# Side chain by side chain: a minibinder for a Bacillaceae dUTPase

The target is a dUTPase from Bacillaceae: MDWQSLFSMQRQLDSYIESNHNLSDKDLFQEKYLALLVELGELANETRCFKFWSNKARSSKEVILEEYVDGIHFMLSLGLEKGLVYTSTTPLVLVDLTETELFNNVFEDCVSFKNNPSQTNYERLFQGYLLLGLKLGFEEEDIYKAYMKKNEVNYKRQNNGY

The starting design is an 84-residue minibinder: MSELEKRIARTRRSMKDLDQEFYVLIKAAVEAMDKHEEARAAGDVETARAFKAETRTLEARILRVAARLAVLMQQDREDVVELQ

This is the structural model for those sequences.
Amino acid sequence: MDWQSLFSMQRQLDSYIESNHNLSDKDLFQEKYLALLVELGELANETRCFKFWSNKARSSKEVILEEYVDGIHFMLSLGLEKGLVYTSTTPLVLVDLTETELFNNVFEDCVSFKNNPSQTNYERLFQGYLLLGLKLGFEEEDIYKAYMKKNEVNYKRQNNGY
Amino acid sequence: MSELEKRIARTRRSMKDLDQEFYVLIKAAVEAMDKHEEARAAGDVETARAFKAETRTLEARILRVAARLAVLMQQDREDVVELQ
């Protein structure tokens, strides 16, 4: 996966949306941070991994991937607010942790990044989120395709015949 | 209208045109990716390879449009500052 390409696409999407709402000069870090947390919760809800009290089946893999990709969008956007990009070449290795444990790790990394938005903390957060995606059964090609589909939808919503 | 204001208007018109091109290219890339997946599922190796190559070509065009937009956005910021 060429993450630099996704960061470039996300930069243009963010600029397009922010311009359409007269937000081009605004610091949106706090809003994007909250949006990422909300998307993590929505993703967890679709997996139902933490719902020990219920036998209800999780959402389809397609629905879960869609929510995962919404988190990718905010992950990219959040880094760009701080001028940070994911550049690690470290291979992802599936770990012996549950989905619930991986979600909790991502939430911990979110707090660390918010409190200290360094390249190191951003890469830890980003890599943790990618590891969660691998655990959920998503390959980079699946993520890339779903990201592009979501970009099409986002532009369609904003394209109102200027 | 001053010459500076005219340049800002031209820059913003170009940005609007490129934003539309960016969308059209993304849409085309998604269509090519869908066709690639369909061809792979059908075991049609030659067709799958063709749509994979088309996807890569569209991605390169998308990135070139993004780079052009970044240049125009910088020009707009500089021109707006100069107008003030």

The site is helical and draws on both ends of the target sequence. One part includes S5, S8, M9, Q12, S15 and Y16. The other mixes the nonpolar surfaces of Y144, M148 and Y155 with charged E141, K145, K149, E152 and K156. The binder meets them with its helices 1 and 2.

Every structure and binding effect here is a model's presumably sensible guess, and none has been measured. Each variant is made from the best design so far, called the reference, and compared with it. Mutations always refer to the binder.

## F22I and K27Y

Problem: What happens when F22I and K27Y enter helix 1 together?

Solution: The variant is predicted to bind far worse. In the reference, F22 rests against target M9, Q12 and Y155, and K27 lies against target E152. The model cannot place the variant reliably, so its contacts are unknown. Branched isoleucine may fit poorly, or the positive charge beside E152 may be missed.

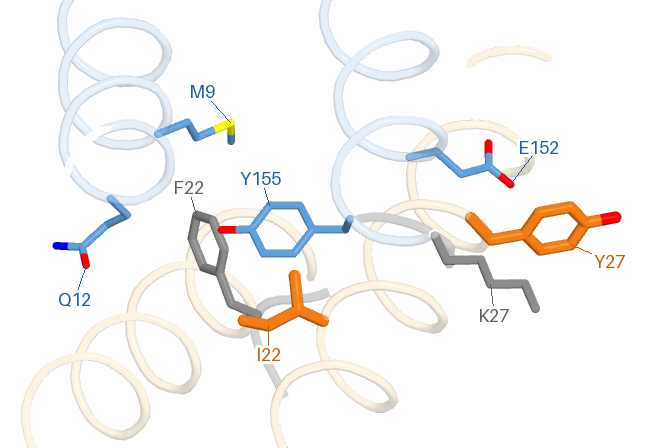
F22I and K27Y near target M9, Q12, E152 and Y155, with old side chains gray, new ones orange and target residues blue. Dashes in these pictures mark polar contacts in a single prediction; the text follows the consensus of the predictions, so the two can differ.

## I26M, D34K and L63H

Problem: How does the binder fare with I26M, D34K and L63H?

Solution: Predicted affinity decreases sharply, and no dependable pose emerges. Originally, I26 meets target M148, E152 and Y155, L63 touches target S5, and D34 forms salt bridges with target K145 and K149. A lysine facing those lysines probably repels them, although the other mutations could share the blame.

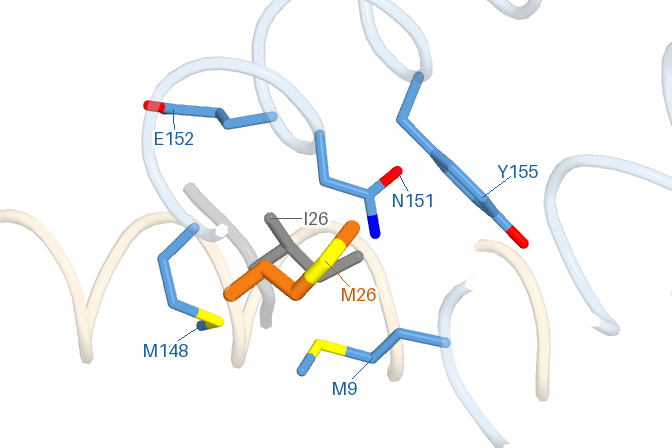
I26M among target M9, M148, N151, E152 and Y155.

## E59M

Problem: What does E59M alone do in helix 2?

Solution: It is predicted to destabilize the complex severely. Binder E59 both leans on target Y144 and hydrogen-bonds to it. Methionine has similar reach but lacks the carboxylate that suits a tyrosine hydroxyl, which may be why the model finds no convincing arrangement.

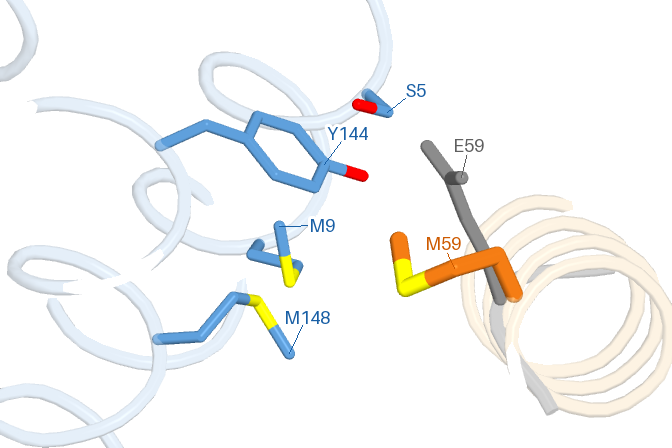
E59M beside target S5, M9, Y144 and M148.

## K16G, D19K and L69I

Problem: Do K16G, D19K and L69I help or hurt?

Solution: This variant underperforms in silico, and its placement is uncertain. In the reference, D19 contacts target Y16 and L69 contacts target Q12, while K16 has no consistent partner. Glycine could loosen helix 1, and the charge reversal or new branching could disturb packing, but these effects cannot be separated.

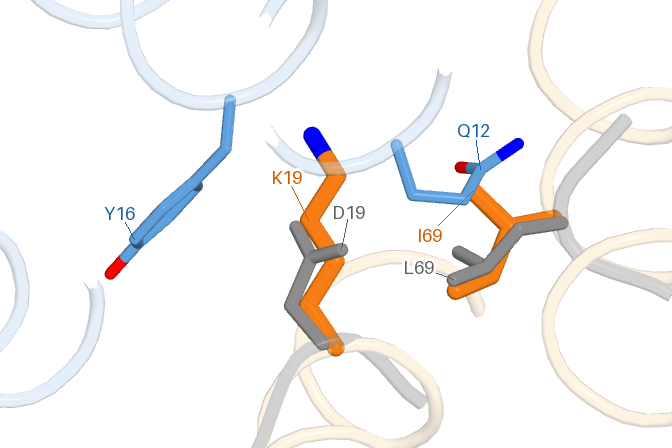
D19K and L69I with target Q12 and Y16.

## A29G, E59Q and L63Q

Problem: What comes of combining A29G, E59Q and L63Q?

Solution: By the model, the variant is far less likely to bind, with no settled pose. Binder A29 only grazes target M148, so glycine may matter more to helix stability than to contact. The glutamines remove the charge facing target Y144 and make the side chain at target S5 polar.

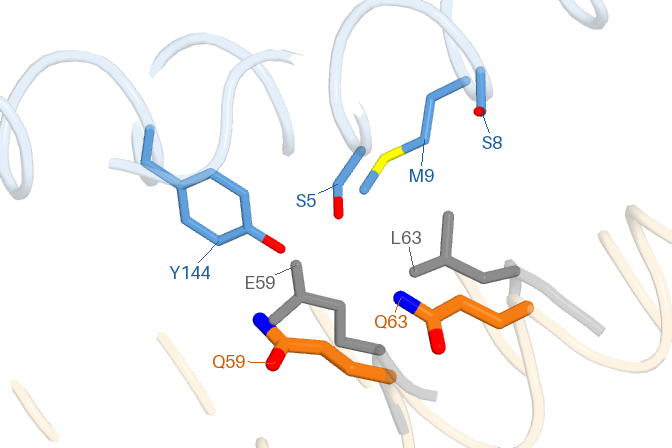
L63Q and E59Q, overlaid on the reference pose, near target S5, S8, M9 and Y144.

## E59S

Problem: How does the small, polar replacement E59S compare with the reference?

Solution: It is predicted to bind worse, though the drop is milder than with methionine. Serine can form hydrogen bonds but is probably too short to reach target Y144 as glutamate does. No trustworthy pose is available to confirm this.

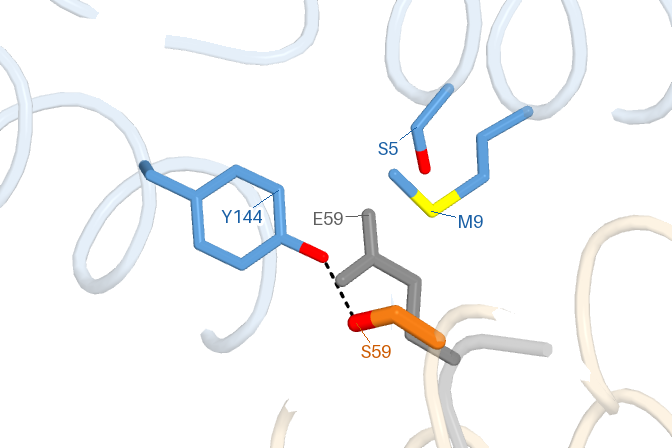
E59S next to target S5, M9 and Y144.

## A66R

Problem: What is the effect of A66R in helix 2?

Solution: The variant underperforms badly in silico. Binder A66 just brushes target Q12, and with arginine there the model no longer docks the binder convincingly. A likely reading is that the helices approach too closely here for a long, charged side chain.

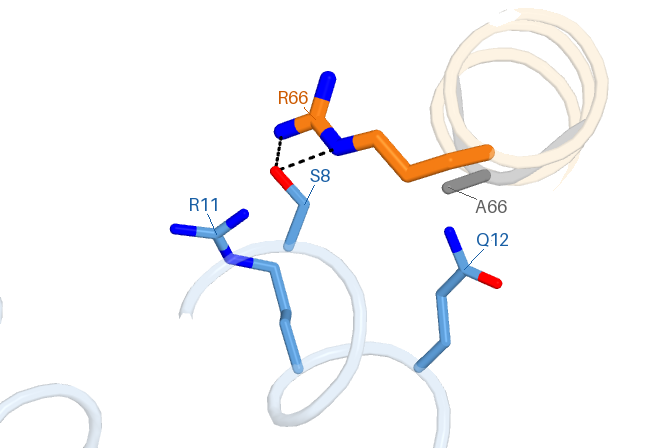
A66R alongside target S8, R11 and Q12.

## K27R

Problem: Does K27R in helix 1 shift the prediction?

Solution: Predicted affinity is essentially unchanged, so the reference keeps K27. Arginine lies against target E152 just as lysine does. Both are long and positive, and either seems to suit this acidic neighbor.

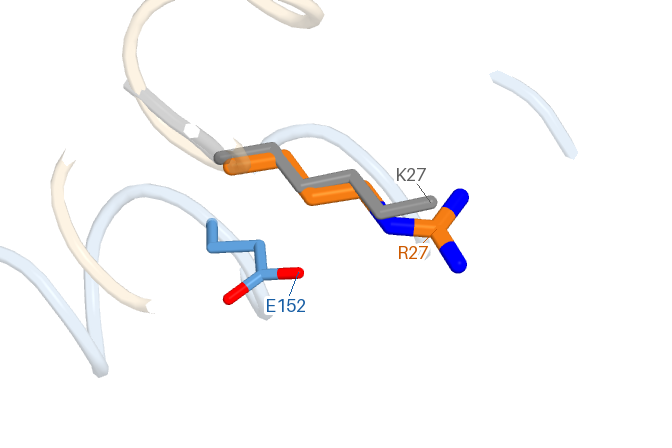
K27R with target E152.

## V30Y, E37Y and L63F

Problem: What do the aromatic mutations V30Y, E37Y and L63F bring?

Solution: They are predicted to destabilize the complex greatly, leaving its geometry unresolved. In the reference, V30 nestles against target M148 and K149, E37 pairs with target K145, and L63 meets target S5. The rings may crowd these spots, and tyrosine cannot preserve the salt bridge.

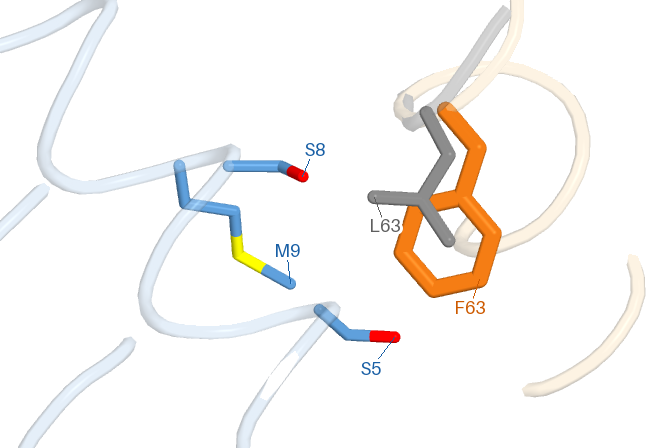
L63F, superimposed on the reference pose, beside target S5, S8 and M9.

## E37K, E59F and L63K

Problem: How does the model judge E37K, E59F and L63K?

Solution: It rates binding as much less likely and offers no reliable pose. E37K puts a like charge opposite target K145, E59F removes the hydrogen-bonding group for target Y144, and L63K replaces hydrophobic packing at target S5 with a charge. Any of them could contribute.

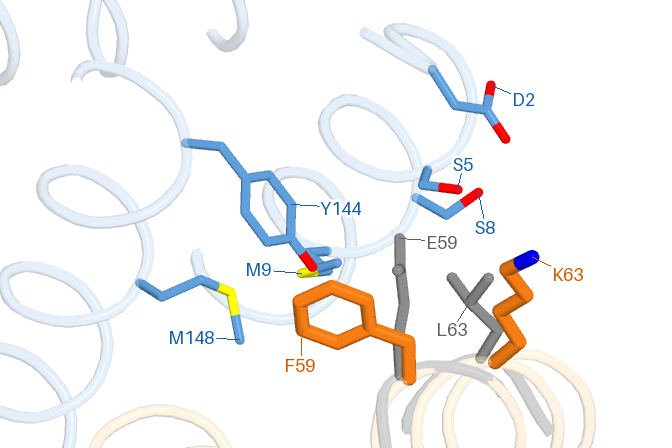
E59F and L63K, laid onto the reference pose, with target D2, S5, S8, M9, Y144 and M148.

## D19V, V30D and E59K

Problem: Where do D19V, V30D and E59K leave the binder?

Solution: Predicted affinity falls steeply, and the new contacts cannot be read with confidence. V30D may press a carboxylate against nonpolar target M148, while E59K reverses the charge at target Y144. D19V also alters the side chain touching target Y16, so no single cause stands out.

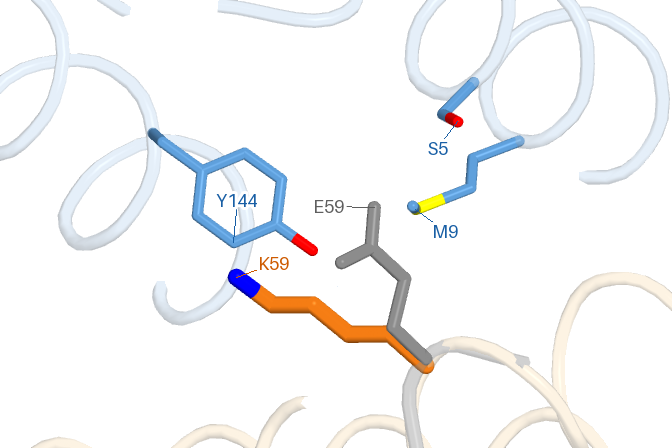
E59K, placed on the reference pose, near target S5, M9 and Y144.

## F22A and E37D

Problem: What follows from shortening helix 1 side chains with F22A and E37D?

Solution: The variant is predicted to bind far better and becomes the reference. Where F22 touched target M9, Q12 and Y155, A22 touches only Y155, and D37 retains the salt bridge to target K145. Elsewhere, binder Q20 gains a hydrogen bond to target Y16, and binder A66 settles against target S8.

Removing the ring plausibly lets the helices seat more closely, though the shorter acid may help too.

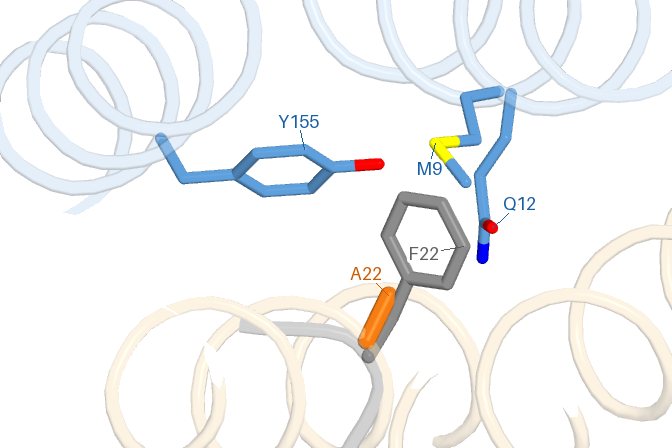
F22A with target M9, Q12 and Y155.

## M33I, V65T and M73E

Problem: How do M33I, V65T and M73E perform on this new background?

Solution: The variant outperforms the reference in silico, and all three mutations are carried forward. On helix 1, I33 keeps methionine's contacts with target K145 and M148 but gives up Y144. On helix 2, T65 hydrogen-bonds to target Q12, which valine hardly reached, and E73 trades packing against target R11 and S15 for a hydrogen bond to S15.

Binder V30, E59 and A66 also pick up target E152, M9 and Q12, respectively. Matching polar side chains to polar partners may explain the gain, but no mutation is tested alone.

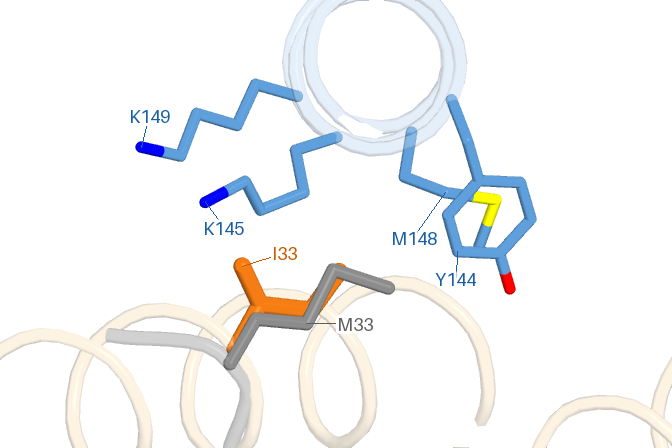
M33I amid target Y144, K145, M148 and K149.

## D19L, A22M and E59V

Problem: What results from the hydrophobic set D19L, A22M and E59V?

Solution: The model predicts much weaker binding. Binder residue 19 leaves target Y16 for Y155 and a backbone hydrogen bond to N159, while M22 stays on target Y155. V59 merely skims target S5 and Y144, without glutamate's hydrogen bond.

New contacts appear, including a salt bridge from binder R40 to target E141, but binder Q20 loses target Y16 and binder D34 loses target K149. The interface seems to shift at the expense of useful polar pairings.

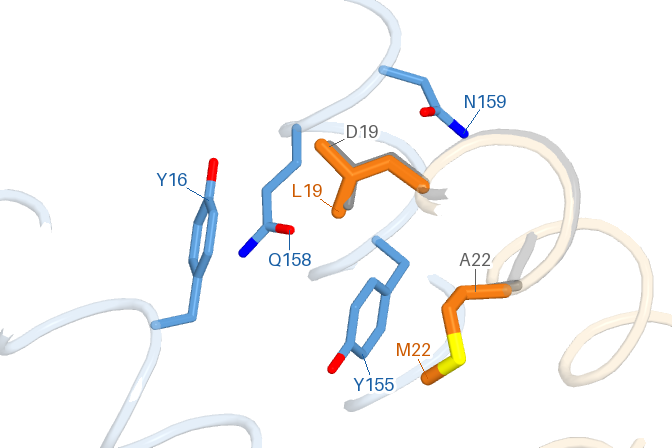
D19L and A22M near target Y16, Y155, Q158 and N159, with the old binder laid onto the new pose.

## A22Q, I26L and R77W

Problem: Which way do A22Q, I26L and R77W move the prediction?

Solution: Predicted affinity decreases. Q22 keeps target Y155 and adds a hydrogen bond to Q12, while L26 adds target M148 to isoleucine's N151, E152 and Y155. Binder position 77 has no lasting contact before or after.

Binder L18 and D19 gain hydrogen bonds to target Q12, whereas binder K27 and V30 slip off target E152, and E59 off target M9. These mixed changes do not clearly explain the result.

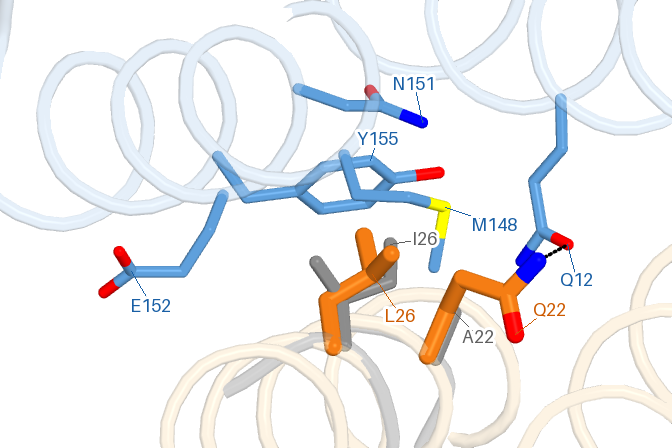
I26L and A22Q among target Q12, M148, N151, E152 and Y155.

## L69H

Problem: What does L69H in helix 2 do by itself?

Solution: It is predicted to stabilize the complex and is kept. Histidine sits against target Q12 as leucine did, and Q12 now also forms a backbone hydrogen bond with binder L18 and a hydrogen bond with binder D19. Meanwhile, binder V30 releases target E152, and binder E59 and L63 release target M9. A more polar neighbor may help orient the glutamine toward helix 1.

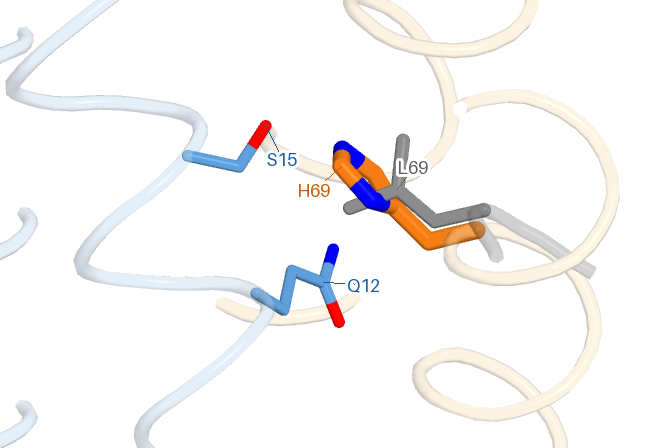
L69H beside target Q12 and S15.

## The design with F22A, M33I, E37D, V65T, L69H and M73E

The best design overall carries these six mutations: MSELEKRIARTRRSMKDLDQEAYVLIKAAVEAIDKHDEARAAGDVETARAFKAETRTLEARILRTAARHAVLEQQDREDVVELQ

It far outperforms the start in silico, and the model is confident in its interface.

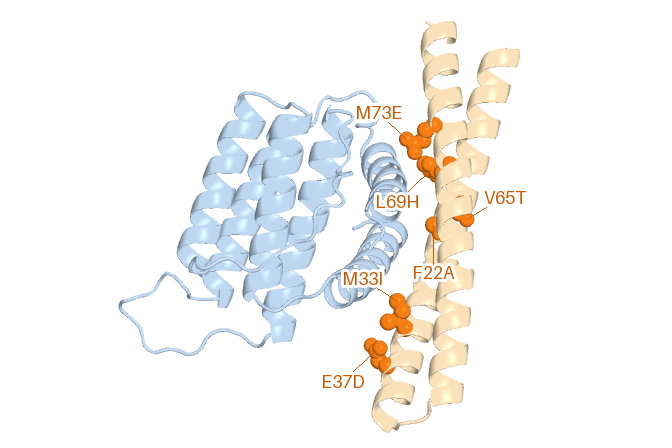
The whole final complex, with the target pale blue, the binder pale orange and side chains that differ from the start as orange spheres.

## What this target wants

The predictions favor a hydrophobic stripe on helix 1, where A22, Y23, I26, V30 and I33 cover the target helix bearing M148 and Y155. Alanine looks best at position 22, although every comparison there includes other mutations. Complementary charges flank the stripe: binder D34, D37 and K52 pair with target K149, K145 and E141, and either lysine or arginine at binder position 27 suits target E152.

On helix 2, the model prefers glutamate at 59 for target Y144, since every variant replacing it loses ground. Aliphatic I62 and L63 cover target M9 and S5, and small A66 fits against target S8. Around target Q12 and Y16, it favors polar partners such as binder D19, Q20 and H69. Binder T65 and E73 fit that theme, though their hydrogen bonds are not among the final interface's contacts.

The predictions argue most directly against replacing E59 or putting arginine at 66. With less certainty, because the mutations come in groups, they also discourage lysines opposite target K145 and K149, bulk at binder position 22, and rings or charges at binder positions 30 and 63.